A helix-borne phenylalanine, in a neighborhood crowded with acidic side chains, is the landmark of this site on an FCP1 homology domain-containing protein from Candidatus Campbellbacteria. The binder is an antibody Fv. Every structure and binding effect described here is predicted by computation, not measured.

Target sequence: MNTKLLLSIREQIEKSKVKRNKYVIAFDLDETLWDFVPMDSDEEPKPIWDNIAVVNELFKDDSLAIVLYTSRRVEDFFETTSLLEKYGVKYHSLQFGKMKFDVLVDDKSVNPTA

Starting design: VH: EVQLVQSGAEVKKPGESLRISCKGSGYNVTSHYITWVRQMPGKGLEWMGRIYLDDSYINYSPSFQGHVTISADKSISTAYLQWSSLKASDTAMYYCARLRLKRPPAFDYWGQGTLVTVSS VL: DIQMTQSPSSLSASVGDRVTITCRASQSLLLGPNWYQQKPGKAPKLLIYAASNLQSGVPSRFSGSGSGTDFTLTISSLQPEDFATYYCQQHYSPTDITFGQGTKVEIK

Predicted structure:
């Protein structure tokens, strides 16, 4: 399990300026839960088990809502849901249409690769 | 060229076991699902299940779960469909097809079919 | 399971006719269905994927349309080689993949 990522997420929640009964955690898919595979490759993305374990651990907490938020296109939903089922990822919702960017500057972001 | 080649026709009796095969070539077979489809005489197409050849991950149709076994041998790029005890109602044409999972999903290449006849 | 209901179950038409086959899903589909052609004694062949996209090598007289629950395969000018059975097919989930019951097209 990527314990550094888990602790970073929990610290971010505790520092929230707005107290809620339910906090939303948004996870990316590519490079976060599985590796990147180019569109023209036939290879299946390989799972990042240590990060999937973090998602599944957070899913046990009823005060958290796990949202998967991806720049994948809606046309990829069948492959995407196939991978999520295969790798046993637990989540509350899957949302497409995340904007693609090179760098995100945001106060609520956590880097999963440390 | 992408090809799926199936094993030959089978004539069997009720209660016998059977394994039929589907061998892929002309593409990276281990990085694709192979799907099995049944067509009963004079009837339509029925999805049975699929297997990812690299790791043998399987999804079954609920209608076929527990009735057939799907397996693979990735070293020879081959998927299998098998019955432990055939019934007369298993008489059908069986197709394999490659699932193009990358958008949009479709069965883009099909084997020639394997006719299975189960009669006493 | 999502049911795919095709109509008609069979039809007869003349060469040059416009032929329309419909497929209705029991639930709204995020991606539209694929369409396959099966000639007697042959494996199915992919014609249309995701409701409206023409597969490479398929004649342009074939087209697909629709959204939500109602989808259509159209053959704009029926040819003698189009005698076949046509199937729609949906991908709702990794275990919920179903075909319509088929539409047999006979040419007069």
């Amino acid at each position: 399990m990527n314990t550094k990522l888990l602790l970073s997420i929990r610290e971010q929640i505790e520092k929230s300026k707005v107290k809620r009964n339910k906090y939303v955690i948004a996870f990316d898919l590519d490079e976060t839960l599985w590796d990147f595979v180019p569109m023209d490759s036939d290879e299946e993305p390989k799972p990042i088990w240590d990060n999937i374990a973090v998602v599944n651990e957070l899913f046990k907490d009823d005060s958290l809502a796990i949202v998967l938020y991806t720049s994948r296109r809606v046309e990829d939903f069948f492959e995407t849901t196939s991978l999520l089922e295969k790798y046993g990822v637990k989540y509350h919702s899957l949302q497409f249409g995340k904007m693609k960017f090179d760098v995100l500057v945001d106060d609520k972001s956590v880097n999963p690769t440390a | 060229e992408v090809q799926l080649v199936q094993s030959g026709a089978e004539v069997k009796k009720p209660g016998e076991s059977l394994r039929i095969s589907c061998k892929g070539s002309g593409y990276n077979v281990t990085s694709h699902y192979i799907t099995w489809v049944r067509q009963m005489p004079g009837k339509g197409l029925e999805w049975m299940g699929r297997i990812y050849l690299d790791d043998s991950y399987i999804n079954y149709s609920p209608s076929f779960q527990g009735h057939v076994t799907i397996s693979a041998d990735k070293s020879i790029s081959t998927a299998y469909l098998q019955w432990s005890s055939l019934k007369a109602s298993d008489t059908a044409m069986y197709y394999c097809a490659r699932l193009r999972l990358k958008r949009p999903p479709a069965f883009d290449y099909w084997g020639q079919g394997t006719l299975v006849t189960v009669s006493s | 399971d999502i049911q795919m209901t095709q109509s008609p179950s069979s039809l007869s038409a003349s060469v040059g006719d416009r032929v329309t086959i419909t497929c209705r899903a029991s639930q709204s589909l995020l991606l539209g269905p694929n369409w396959y052609q099966q000639k007697p004694g042959k494996a199915p062949k992919l014609l249309i994927y995701a409701a409206s996209n023409l597969q490479s090598g398929v004649p342009s007289r074939f087209s697909g349309s629709g959204s939500g629950t109602d989808f259509t395969l159209t053959i704009s000018s029926l040819q003698p080689e189009d005698f076949a059975t046509y199937y729609c097919q949906q991908h709702y989930s990794p275990t919920d993949i179903t075909f319509g019951q088929g539409t047999k097209v006979e040419i007069k």

H: and L: mark the antibody's heavy and light chains, each numbered sequentially, and unprefixed residues belong to the target. Each round modifies the best design so far, called the parent, and is compared with it.

## Round 1

Problem: What does H:Asp55→Ser, in CDR-H2, do to predicted binding?

Solution: The variant is expected to be a much weaker binder, and the model cannot place it reliably. H:Asp55 lies near the like-charged Glu44 but forms a salt bridge with Lys86. That bridge, which uncharged serine cannot make, probably outweighs the repulsion. The starting design remains the parent.

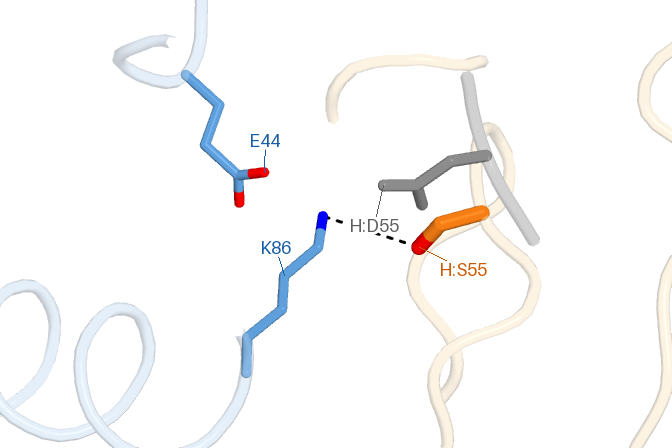
H:Asp55→Ser near Glu44 and Lys86, with the old side chain gray, the new one orange and target residues blue. The close-ups each come from a single predicted structure, whose polar contacts are dashed; the text counts only contacts that most of the models share.

## Round 2

Problem: How does H:Leu101→Phe, in CDR-H3, fare?

Solution: It is predicted to be neutral and is not kept. Like leucine, phenylalanine rests against Phe78 and Glu79, and it also reaches Ser82. H:Tyr33 gains a hydrogen bond to Glu44 while L:Leu31 loses touch with Phe77, so gains and losses may cancel.

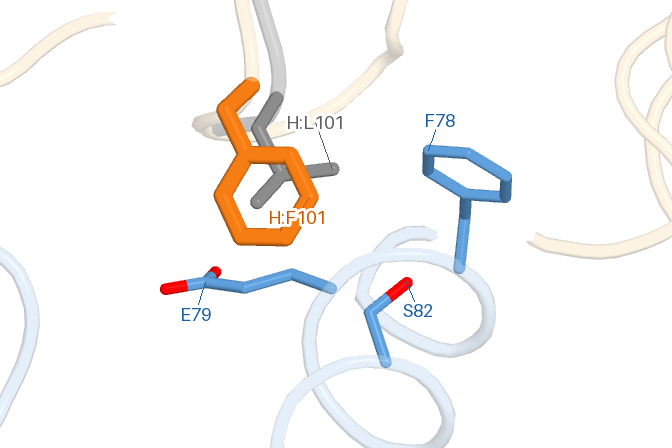
H:Leu101→Phe beside Phe78, Glu79 and Ser82.

## Round 3

Problem: What follows from combining H:Tyr33→His (CDR-H1), H:Tyr52→Phe (CDR-H2) and L:Leu30→Ile (CDR-L1)?

Solution: The set is expected to enhance affinity and becomes the parent. H:Tyr33 only grazes Glu44 and Lys86, and histidine makes no lasting contact. H:Phe52 still lies against Glu44, and L:Ile30 against Phe77. The gains appear elsewhere: H:Arg50 meets Phe78, and H:Tyr57 and H:Asn59 hydrogen-bond to Glu85. No single substitution can be credited.

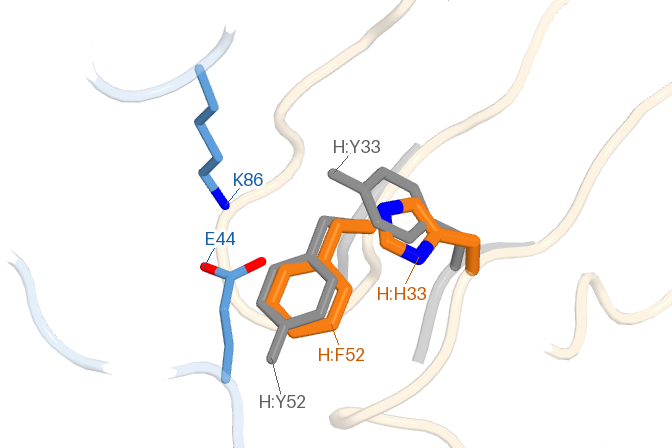
H:Tyr52→Phe and H:Tyr33→His with Glu44 and Lys86.

## Round 4

Problem: What is the effect of H:Leu101→Gly?

Solution: It is predicted to be strongly deleterious, leaving no trustworthy binding geometry, and is discarded. Glycine has no side chain to replace leucine against Phe78 and Glu79. The likely costs are an empty space at the helix and a floppier CDR-H3.

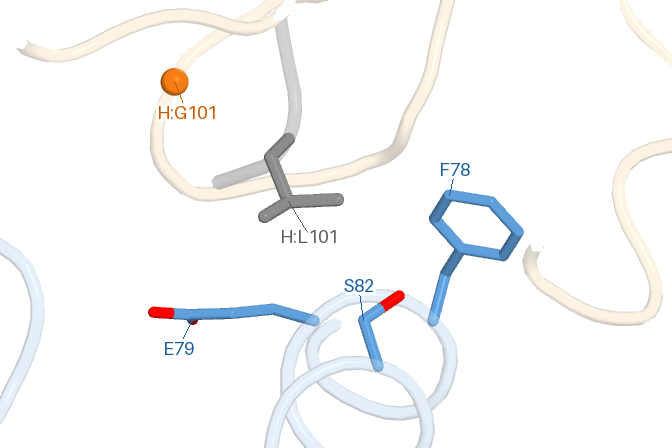
H:Leu101→Gly, overlaid on the parent's pose, with Phe78, Glu79 and Ser82.

## Round 5

Problem: And H:Leu101→Tyr?

Solution: This variant is level with the parent by the score, so leucine stays. Tyrosine keeps the contact with Glu79 and trades Phe78 for Ser82, while H:Leu99 now touches Phe78. Taken with phenylalanine and glycine, this suggests that the position needs bulk but accepts different shapes.

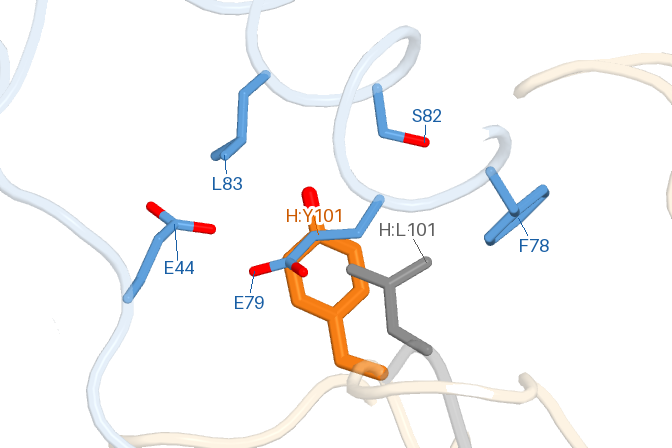
H:Leu101→Tyr among Glu44, Phe78, Glu79, Ser82 and Leu83.

## Round 6

Problem: Does H:Asn59→Lys, in CDR-H2, alter predicted affinity?

Solution: It is expected to reduce affinity and is dropped. Lysine lies along Glu85 and replaces asparagine's hydrogen bond with a salt bridge, and H:His32 gains a hydrogen bond to Asp42. However, H:Tyr57 loses its bond to Glu85, H:Arg50 leaves Phe78, and H:Ser31 leaves Asp42. The longer side chain seems to disturb more than its charge repays.

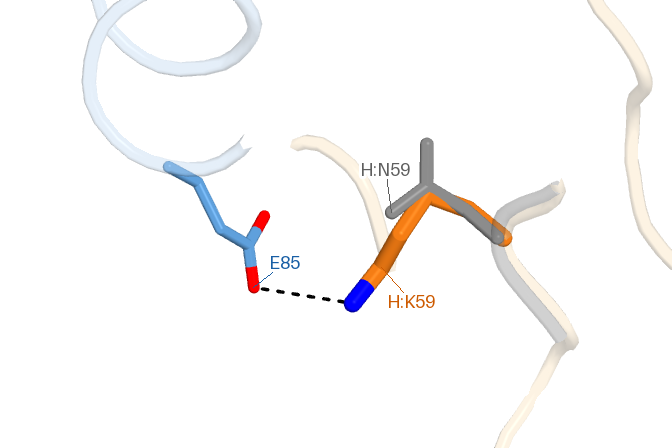
H:Asn59→Lys next to Glu85.

## Round 7

Problem: How does H:Arg103→Gly, in CDR-H3, compare with the parent?

Solution: By the model, it is more likely to bind, and it is carried forward. Arginine touches Met39, Glu75 and Asp76 and forms a salt bridge with Asp76, but it also sits close to the positive Arg73. Glycine hydrogen-bonds to Asp76 through its backbone instead. Relieving the repulsion while still holding Asp76 plausibly explains the gain.

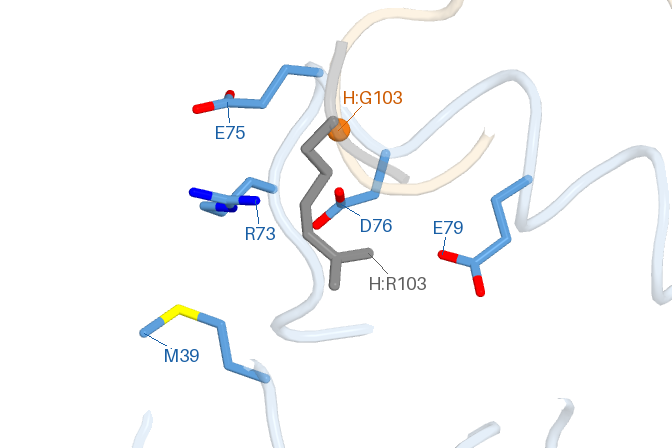
H:Arg103→Gly with Met39, Arg73, Glu75, Asp76 and Glu79.

## Round 8

Problem: What happens with H:Tyr57→Val, in CDR-H2?

Solution: The variant is far inferior by the score, with no dependable docked position, so tyrosine is retained. Its hydroxyl bonds to Glu85 while the residue leans on Lys86. Valine lacks the hydroxyl and is probably too short to supply the same packing.

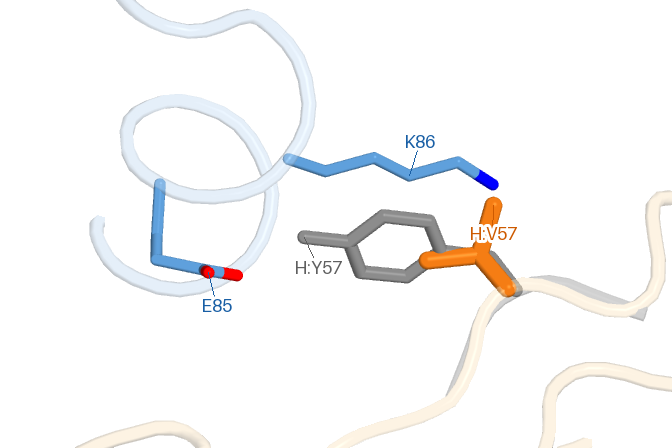
H:Tyr57→Val, superimposed on the parent's pose, with Glu85 and Lys86.

## Round 9

Problem: What is predicted for L:His91→Leu, in CDR-L3?

Solution: The substitution is predicted to be beneficial and joins the parent. Both side chains contact Phe78, but nonpolar leucine may suit that ring better than polar histidine does. H:Leu99 also closes in on Phe78, and H:Lys102 gains contact with Asp42.

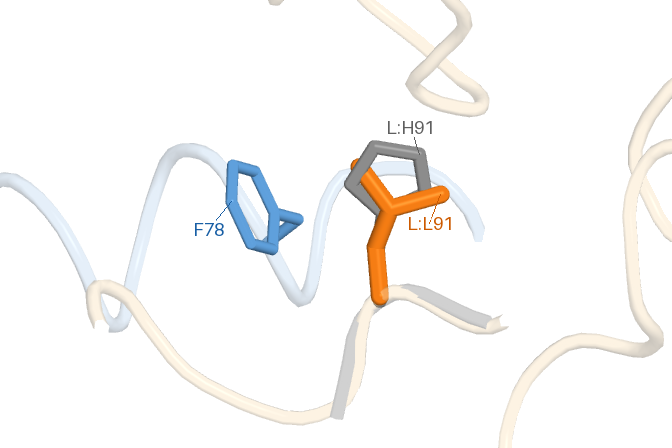
L:His91→Leu against Phe78.

## Round 10

Problem: How do H:His33→Tyr, H:Phe52→Tyr and the CDR-H2 substitution H:Asp54→Lys perform together?

Solution: They are expected to leave affinity about unchanged and are not adopted. H:Lys54 forms a salt bridge with Glu43, where aspartate has no stable contact. H:Tyr33 brushes Glu44 and Lys86, and H:Tyr52 stays against Glu44. Possibly offsetting the new bridge, the contacts gained in round 3 disappear: H:Arg50 with Phe78, and H:Tyr57 and H:Asn59 with Glu85.

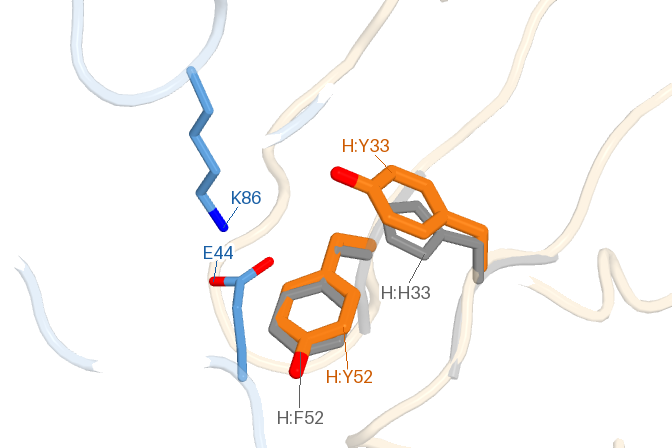
H:Phe52→Tyr and H:His33→Tyr near Glu44 and Lys86.

## Round 11

Problem: What about H:Phe52→Tyr with H:Pro104→Gly (CDR-H3) and L:Leu91→Phe?

Solution: The combination is predicted to be neutral, and the parent stands. H:Tyr52 adds a hydrogen bond to the Glu44 backbone, H:Gly104 keeps little of proline's contact with Glu75, and L:Phe91 still meets Phe78. H:Leu99 leaves Phe78, while H:Lys102 releases Asp42 and moves its hydrogen bond from the backbone of Glu43 to that of Ser41. The individual effects cannot be separated.

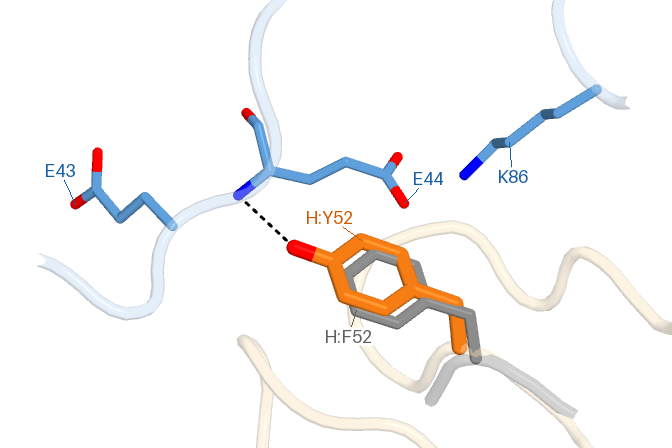
H:Phe52→Tyr with Glu43, Glu44 and Lys86.

## Round 12

Problem: What does H:Pro105→His, in CDR-H3, do?

Solution: It makes the design much less likely to bind, by the model, and is set aside. Histidine keeps proline's contact with Phe78 and adds Glu79. Yet H:His32 and H:Lys102 both lose Asp42, and H:Lys102 loses its bond to the Glu43 backbone. Compact, rigid proline may hold CDR-H3 in a shape that lets the antibody reach this acidic loop.

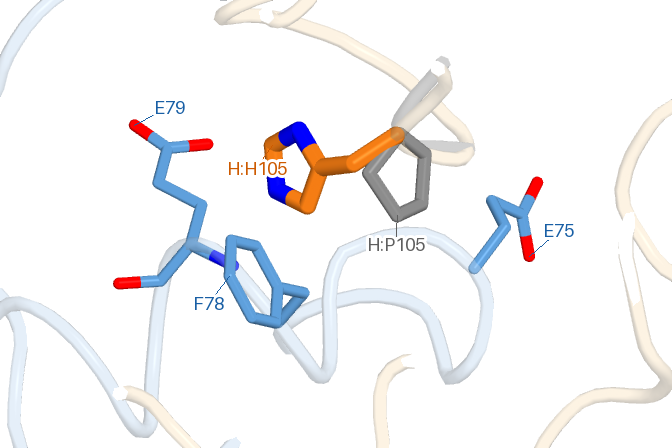
H:Pro105→His beside Glu75, Phe78 and Glu79.

## Round 13

Problem: What does H:Phe52→Tyr do on its own?

Solution: The variant is expected to bind about as well as the parent, which is retained. Either ring lies against Glu44, though with tyrosine H:Leu99 loses contact with Phe78. The hydroxyl appears to matter little in this background.

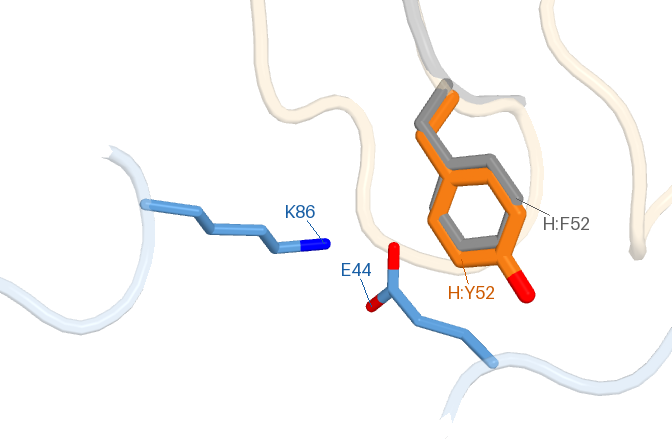
H:Phe52→Tyr alongside Glu44 and Lys86.

## Round 14

Problem: How does L:Thr95→Tyr, in CDR-L3, fare?

Solution: Its predicted effect is neutral, so threonine stays. Threonine has no persistent target contact, whereas tyrosine touches Glu85 and hydrogen-bonds to it. H:Tyr57 also presses against Glu85, but H:Lys102 loses Asp42. Since the parent already bonds to Glu85, another partner may add little.

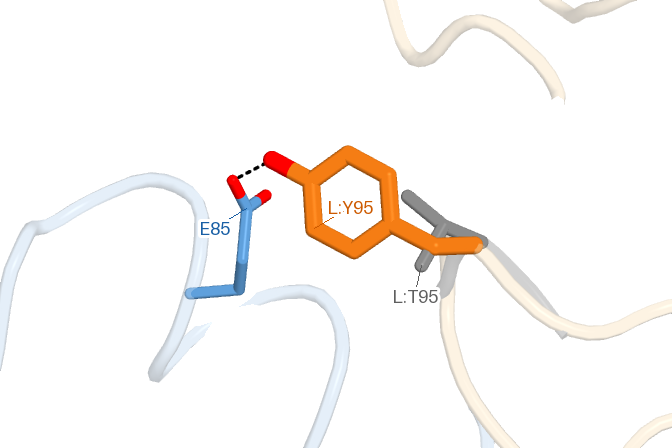
L:Thr95→Tyr next to Glu85.

## What the target wants

The best design comes from round 9 and carries H:Tyr33→His, H:Tyr52→Phe, H:Arg103→Gly, L:Leu30→Ile and L:His91→Leu. It is expected to be a much stronger binder than the starting design, and its interface is modelled with confidence.

Final design: VH: EVQLVQSGAEVKKPGESLRISCKGSGYNVTSHHITWVRQMPGKGLEWMGRIFLDDSYINYSPSFQGHVTISADKSISTAYLQWSSLKASDTAMYYCARLRLKGPPAFDYWGQGTLVTVSS VL: DIQMTQSPSSLSASVGDRVTITCRASQSLILGPNWYQQKPGKAPKLLIYAASNLQSGVPSRFSGSGSGTDFTLTISSLQPEDFATYYCQQLYSPTDITFGQGTKVEIK

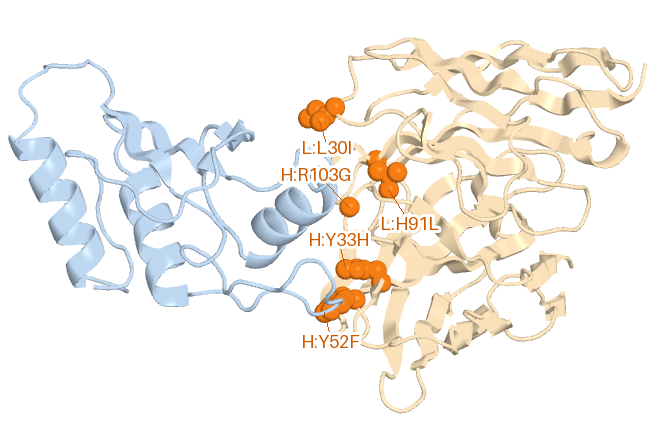
The final complex, with the target pale blue, the binder pale orange and side chains that differ from the start as orange spheres.

The predictions favor a largely nonpolar enclosure for Phe78, with leucine at L:91, proline at H:105 and a substantial side chain at H:101. Around it, they favor aspartate at H:55 for Lys86, tyrosine at H:57 and asparagine at H:59 for Glu85, and glycine at H:103 for a backbone bond to Asp76. Either phenylalanine or tyrosine serves at H:52, against Glu44. H:Lys102, never varied, links Glu79 to the loop bearing Asp42 and Glu43.

The predictions disfavor shrinking H:101 to glycine or H:57 to valine, removing the charge at H:55, putting histidine at H:105, and placing positive charge near Arg73. Although the site is acidic, an added salt bridge or hydrogen bond brings no predicted gain in the variants that lose existing contacts along with it.